# Binding a Charged Surface Studded with Tyrosines

What makes this site hard to bind? The target is a zinc/iron-chelating domain-containing protein from Spirochaetota, and the surface in question mixes chemistries at close quarters. Positive residues (R25, K29, R61, R120) lie near negative ones (E30, E62, E75), while Y79, Y106 and Y116 offer aromatic rings and P31, I33 and V63 offer greasy patches. A binder has to match charge in one place and bury carbon in the next.

What is the evidence? Structures and binding outcomes alike are computed here; none has been measured.

Target sequence: MHELTQEEIITKLEKRDFKCQQCSRCCRKEPGIVMLTEEDFENARRNLEMTAKDFLSQCCREVYRDSETLVGLIEKKNYDCIFWSDGCIIYEDRPLQCRTFPFWPYLVEDDDAWFYEKNRCPGLNKPGTFTTEQKLDFYNKENDAVYKKWPAKN

What is the binder? It is a 90-residue helical minibinder. Helices 1 and 2 and the loop after them cover the charged loops and the strand around V63, while helix 4 covers Y106 and Y116. Each step changes the reference, meaning the best design so far, which at first is this one.

Starting design: NMSEEAKKVLEVLEEFKNDPVFAASILERAKYSVNPEERKELIELAREILKEMEKTADEETLKMMKFYARKYQKELKALGEKNLFDFLLR

Co-folded model of the target and the binder:
Amino acid sequence: MHELTQEEIITKLEKRDFKCQQCSRCCRKEPGIVMLTEEDFENARRNLEMTAKDFLSQCCREVYRDSETLVGLIEKKNYDCIFWSDGCIIYEDRPLQCRTFPFWPYLVEDDDAWFYEKNRCPGLNKPGTFTTEQKLDFYNKENDAVYKKWPAKN
Amino acid sequence: NMSEEAKKVLEVLEEFKNDPVFAASILERAKYSVNPEERKELIELAREILKEMEKTADEETLKMMKFYARKYQKELKALGEKNLFDFLLR
Repeated sequence: MHELTQEEIITKLEKRDFKCQQCSRCCRKEPGIVMLTEEDFENARRNLEMTAKDFLSQCCREVYRDSETLVGLIEKKNYDCIFWSDGCIIYEDRPLQCRTFPFWPYLVEDDDAWFYEKNRCPGLNKPGTFTTEQKLDFYNKENDAVYKKWPAKN
Repeated sequence: NMSEEAKKVLEVLEEFKNDPVFAASILERAKYSVNPEERKELIELAREILKEMEKTADEETLKMMKFYARKYQKELKALGEKNLFDFLLR
């Protein structure tokens, strides 16, 4: 698979529509991964009025990627996101991953990935209000995201 | 013995056993697991779920299963796993 030019990415974004249907599937009962940027970590912990130490120990888990250990959110026993409680309790400070969905690079760049994602999210292909420029901003933010490294032990 | 993560999957399995997205999410979690033993268990669990699902999947579900199987077979190759889903992708 070759890398798409910016023009090709914009063309795909023009065809991809989205409007959240408030089904909560993205927050519930799925063993997926929510990774946090440094900004996500700070925004979430401040929203919850927690110290960094307490937020890390109580809300986060280690996530392994590319020989690095990163910070992700924990889930409840049933795989609901820890912050799901009849809605996202930190909605205004949602992690980047949650704020940019579904305009992630792998969903934008692969027509089949987008096609099948509607089985996870009924909001795909629903008439929405995002301009192509806004969608591209989401794409670039996710593509350029730098995720928080798990602090060294001790 | 089964990891705590694999036990958690089994506790919700009945609700999602016929949903290819659930199998894909297990593989996503396995891809990012810090524990190699847990990763192997999750991969095998996802493989068994897909094998069972294949028995009754309609054409649309099978296409989705194959899409995710191709995706994760490629992505998990970097972790030393090969031909994980040949039973499905043949």

## Helix 1, the R120 corner and Y106

Up, down, or flat: predicted binding after E5R/V21N, on helices 1 and 2?

Result: Down, by a large margin in the prediction, so the reference stays. In the reference, E5 hydrogen-bonds to the target's Y79 and packs against it; R5 has no steady contact. N21 keeps V21's packing on R120 and adds hydrogen bonds to it, from both backbone and side chain. Losing the Y79 contacts probably outweighs that gain, though the two changes are not tested apart.

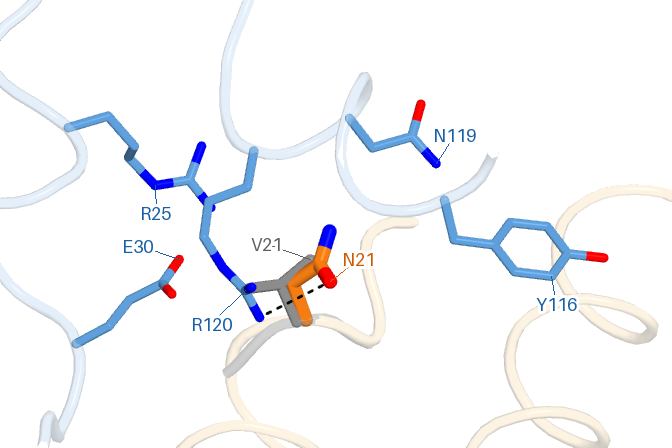
V21N beside the target's R25, E30, Y116, N119 and R120, with the old side chain gray, the new one orange and the target's residues blue. In every panel, a dashed line is a polar contact in that particular model; only those that persist from model to model count as bonds in the text.

Does D19K/K71R, in the loop after helix 1 and on helix 4, strengthen the predicted binding of the binder to the target?

Result: No, predicted binding stays about the same, and the reference is kept. K19 gives up D19's salt bridge with the target's R25. R71 still packs on Y106, as K71 does, which fits two long, positively charged side chains. Small gains elsewhere, such as a hydrogen bond from K8 to the backbone of K76, may offset the lost salt bridge.

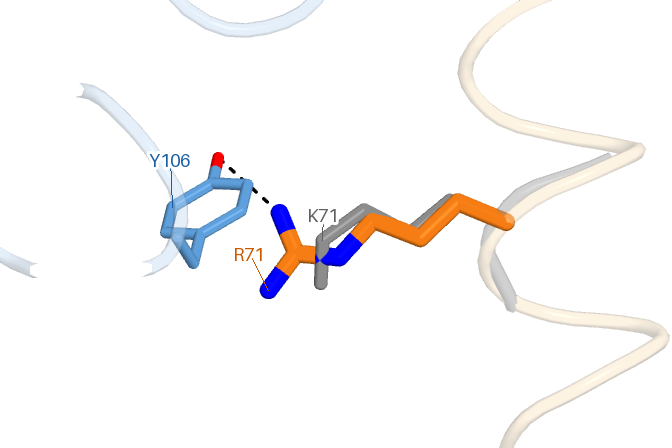
K71R beside the target's Y106.

What does E15A/K71D, on helices 1 and 4, do to the binder's predicted affinity for the target?

Result: It lowers it by a large margin in the prediction, and the reference stands. A15 cannot form the salt bridge that E15 makes with the target's K29, and D71 loses the packing on Y106. Aspartate is probably too short to cover that ring as lysine does. Which loss matters more is unresolved.

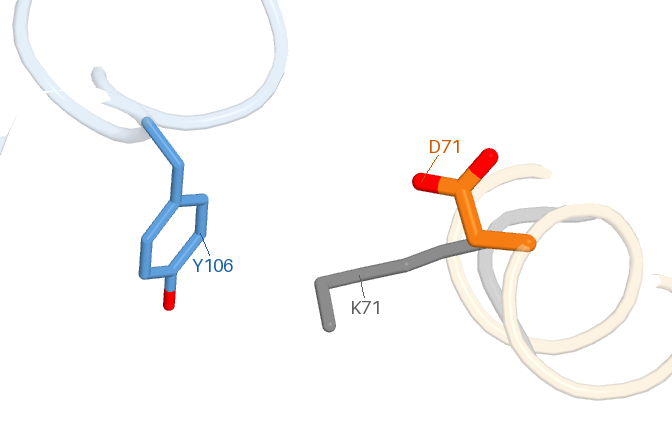
K71D beside the target's Y106.

## Y79, the E30 to I33 loop and Y116

Up, down, or flat: predicted binding after E5L/V12L/S25N/E28L, spread over helices 1 and 2?

Result: Down, and the predicted drop is large; the reference does not move. There are gains: L12 adds packing on the target's Y79, L28 packs on I33, and N25 hydrogen-bonds to E30 while keeping P31. L5 still packs on Y79 and keeps the backbone hydrogen bond, but a leucine side chain cannot replace the one made by glutamate. That loss may contribute, as may R29's lost hydrogen bond to the backbone of G32.

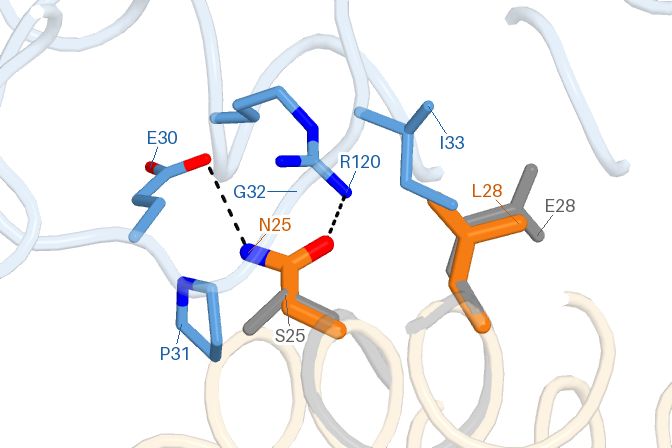
S25N and E28L beside the target's E30, P31, G32, I33 and R120.

Does E5G/D19E/S25D/R29E strengthen the predicted binding of the binder to the target?

Result: No, predicted binding gets much weaker, and the reference is unchanged. G5 makes only slight contact with the target's Y79, while E19 preserves the salt bridge with R25. D25 gains a salt bridge with R120 but sits near E30, which is also negative. In the reference, R29 packs on P31, I33 and Y79, bonds to the backbone of G32 and pairs with E75. E29 pairs with R61 instead and faces E75 with like charge, a probable cost.

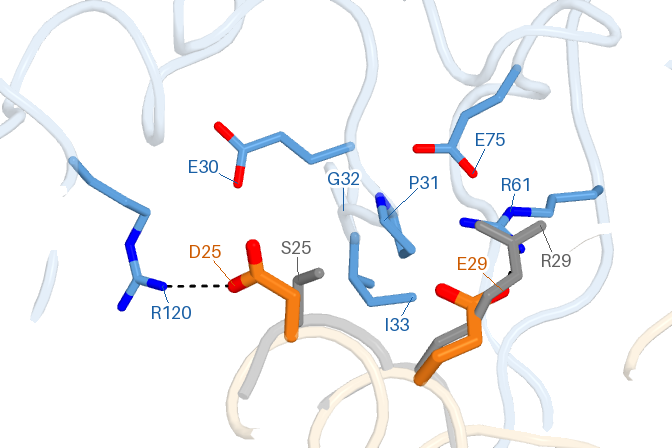
R29E and S25D beside the target's E30, P31, G32, I33, R61, E75 and R120.

What does E5F/E28K/K63R/F67I, on helices 1, 2 and 4, do to the binder's predicted affinity for the target?

Result: It lowers it by a large margin in the prediction; the reference remains. In the reference, E5 holds Y79 and F67 packs on the target's D112, A113 and Y116, while E28 and K63 make only slight contact. The modelled complex for this variant is too uncertain to show what replaces them, so the contacts cannot explain the fall.

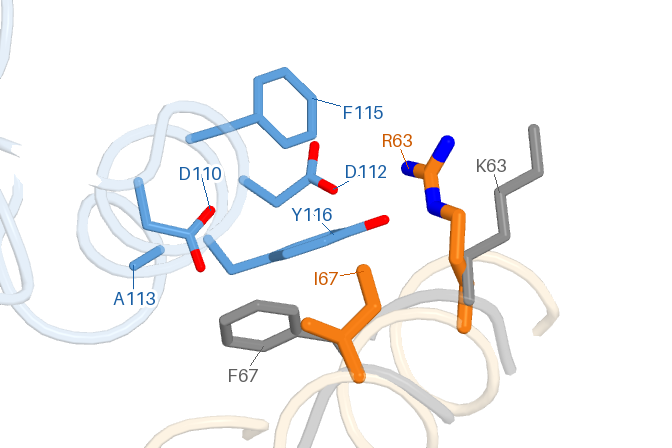
F67I and K63R, with the variant laid onto the earlier design's placement, beside the target's D110, D112, A113, F115 and Y116.

## The V63 to R65 strand and its neighbors

Up, down, or flat: predicted binding after E11L/S33R, on helix 1 and in the loop after helix 2?

Result: Down, plainly, in the prediction, and the reference holds. Both new side chains gain contacts: L11 packs on the target's K77, and R33 on I33 and V63. Next door, however, the binder's V34 loses its packing on E62 and Y64. The larger, charged R33 may disturb that neighbor, but the contacts give only a partial account.

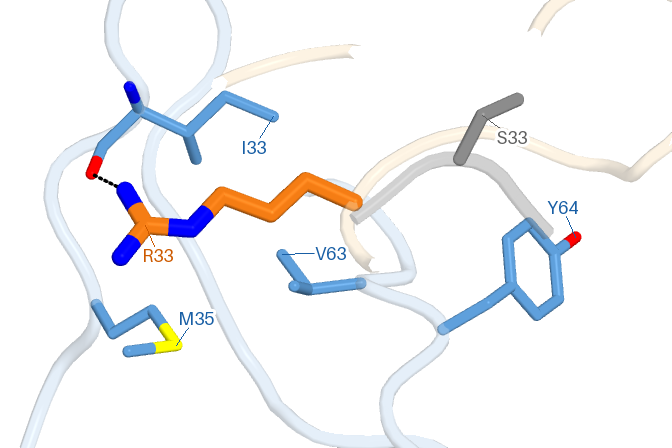
S33R beside the target's I33, M35, V63 and Y64.

Does V9F/V21A/A23F/L88I, on helices 1 and 2 and near the chain's end, strengthen the predicted binding of the binder to the target?

Result: No, it is predicted to be far weaker, and the reference carries on. F9 keeps V9's packing on the target's Y79 and adds P31 and a backbone hydrogen bond. A21 still packs on R120, while positions 23 and 88 have no steady contact before or after. Yet E5 loses its packing on Y79, K8 on K77 and V12 on N78. The bulkier F9 may crowd these neighbors.

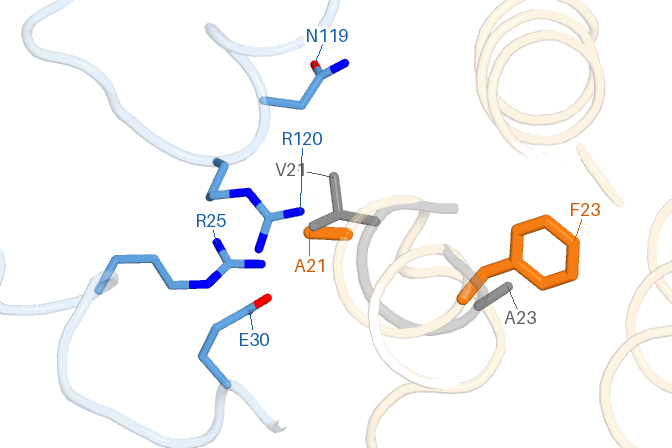
V21A and A23F beside the target's R25, E30, N119 and R120.

What does Y32Q/F67H, on helices 2 and 4, do to the binder's predicted affinity for the target?

Result: It lowers it by a large margin in the prediction, leaving the reference in place. Q32 keeps the backbone pairing with the target's Y64 and the packing on I33 and V63, but loses R65. H67 loses all of F67's packing on D112, A113 and Y116, and K71 lets go of Y106. Histidine's smaller, more polar ring is probably a poor stand-in for phenylalanine here.

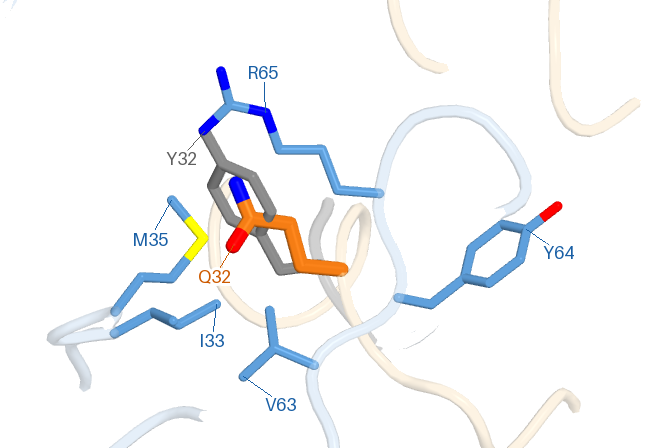
Y32Q beside the target's I33, M35, V63, Y64 and R65.

Up, down, or flat: predicted binding after R29H/F67Y, on helices 2 and 4?

Result: Down, a plain loss in the prediction, so the reference stays put. H29 retains much: packing on the target's P31 and I33, the bond to the backbone of G32, and a new hydrogen bond to R61. It loses Y79 and the salt bridge with E75, perhaps because histidine carries positive charge less dependably than arginine. Y67 still packs on D112 and Y116 but not A113.

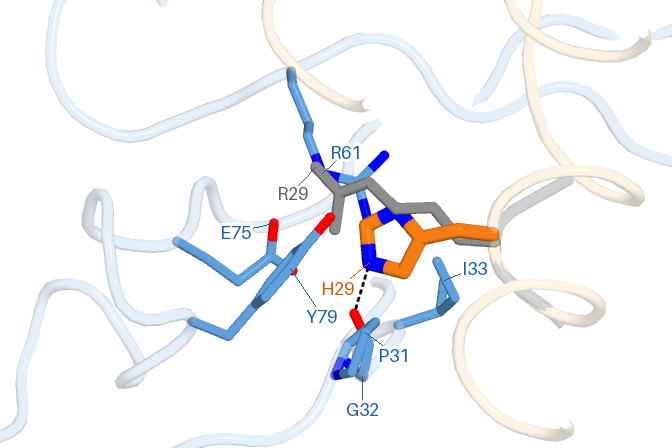
R29H beside the target's P31, G32, I33, R61, E75 and Y79.

## R29 between R61 and E75

Does E5K/I26P/R29M/Y68M, on helices 1, 2 and 4, strengthen the predicted binding of the binder to the target?

Result: No, predicted binding gets much weaker, and the reference persists. The changes replace E5 at Y79 and R29 at E75, along with I26 and Y68, which only graze the target's P31 and Y116. The variant's predicted placement is not reliable enough to read contacts from, so the cause stays open.

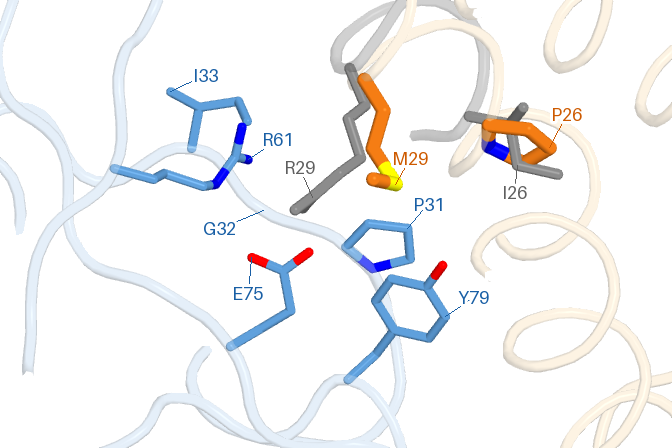
R29M and I26P beside the target's P31, G32, I33, R61, E75 and Y79.

What does K8W/V9M/R29I/M64L, on helices 1, 2 and 4, do to the binder's predicted affinity for the target?

Result: It lowers it, again by a large predicted margin, and the reference is retained. I29 still packs on the target's P31 and I33, but an uncharged side chain cannot pair with E75, a likely part of the cost. W8 keeps Y79 but loses K77, M9 loses Y79, and E5 loses its Y79 contacts too. L64 packs on Y116 and N119 just as M64 does.

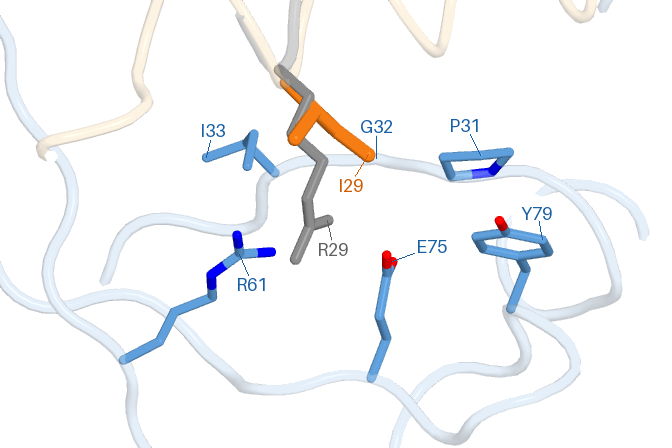
R29I beside the target's P31, G32, I33, R61, E75 and Y79.

Up, down, or flat: predicted binding after E11W/R29N, on helices 1 and 2?

Result: Down, with a large predicted loss; the reference is still the same. N29 packs on the target's I33 and hydrogen-bonds to R61, but gives up P31, Y79, the G32 backbone and the salt bridge with E75. Asparagine is short and uncharged, which probably explains much of that. W11 only grazes K29 and Y79, and E5 again loses Y79.

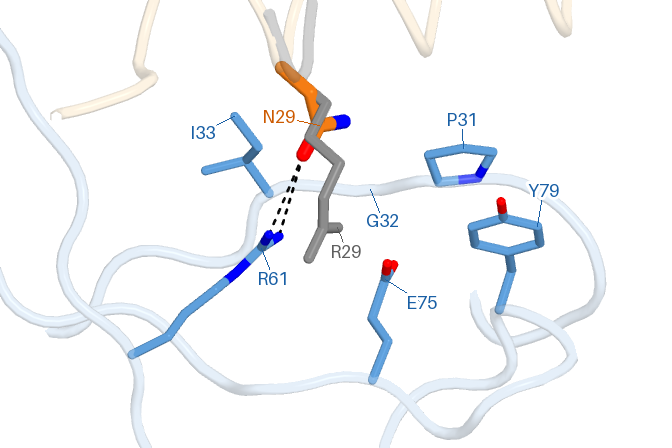
R29N beside the target's P31, G32, I33, R61, E75 and Y79.

## K29, Y64 and the E75 to K76 backbone

Does F16H/L79F, on helices 1 and 4, strengthen the predicted binding of the binder to the target?

Result: Yes, it plainly strengthens predicted binding, and this design becomes the reference. H16 touches the target's K29 less than F16 does. L79 has no steady contact, whereas F79 packs on Y64, a plausible source of the gain because both side chains are aromatic. K8 also gains a hydrogen bond to the backbone of K76. The two changes are not separated.

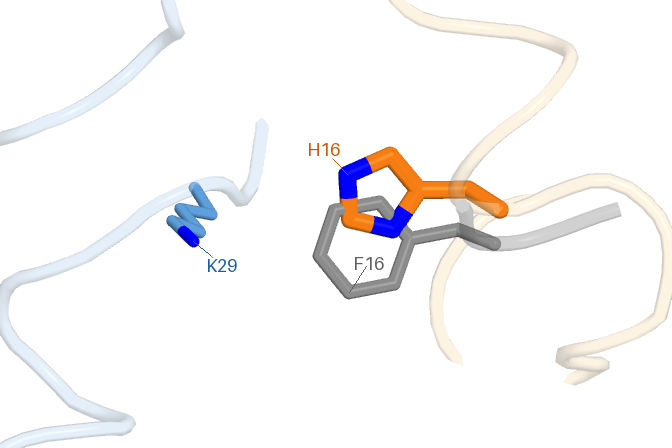
F16H beside the target's K29.

What does K8R/E28N/Y32H/E41D, on helices 1, 2 and 3, do to the binder's predicted affinity for the target?

Result: It raises it plainly in the prediction, and all four changes join the reference. R8 hydrogen-bonds to the backbone of the target's E75 as well as K76, where K8 reaches only K76; arginine's larger polar group may help. H32 keeps every contact of Y32, N28 touches I33 as slightly as E28 does, and position 41 is away from the target. No single change can be credited.

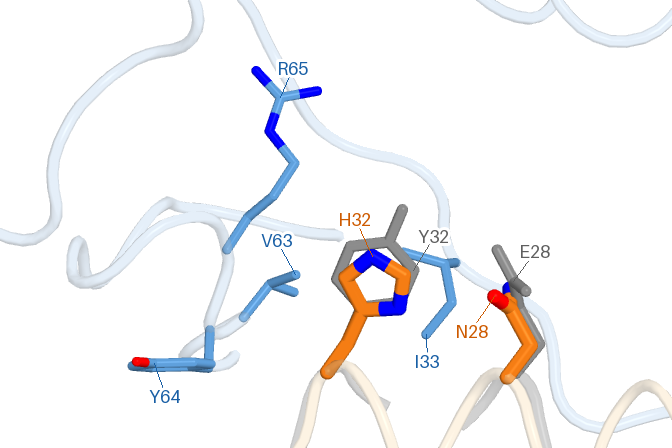
Y32H and E28N beside the target's I33, V63, Y64 and R65.

## The whole interface

Which design is predicted to be best overall? It is the last reference, carrying F16H/L79F and K8R/E28N/Y32H/E41D.

Final design: NMSEEAKRVLEVLEEHKNDPVFAASILNRAKHSVNPEERKDLIELAREILKEMEKTADEETLKMMKFYARKYQKELKAFGEKNLFDFLLR

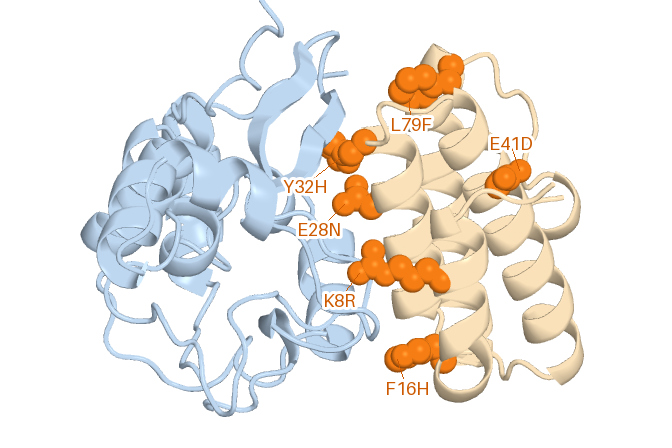
The whole final complex, with the target pale blue, the binder pale orange and the side chains that differ from the start shown as orange spheres.

What does this target want from a binder? The predictions favor a glutamate at position 5, facing Y79: arginine, leucine, glycine, phenylalanine and lysine all appear in much weaker variants, though always beside other changes. They also favor arginine at 29, long and positive, to pair with E75 and reach the G32 backbone. Glutamate, histidine, methionine, isoleucine and asparagine all accompany losses there, again never alone.

On helix 4, phenylalanine at 67 suits the patch around Y116, and no replacement tried there comes with a gain. Position 71 seems to want a long, positive side chain over Y106: arginine is tolerated, while aspartate appears in a much weaker design. An aromatic at 79 to meet Y64, and arginine at 8 to reach the E75 and K76 backbone, are promising but unisolated. Position 32 accepts histidine in an improved set.

What is best avoided? Negative charge facing E75, short or uncharged side chains at 29, and bulk that may unsettle the neighbors holding Y79 or Y64. A new contact alone is a poor guide, since several much weaker variants gain some. The D19 salt bridge with R25 looks less critical, because a variant without it holds steady in the prediction.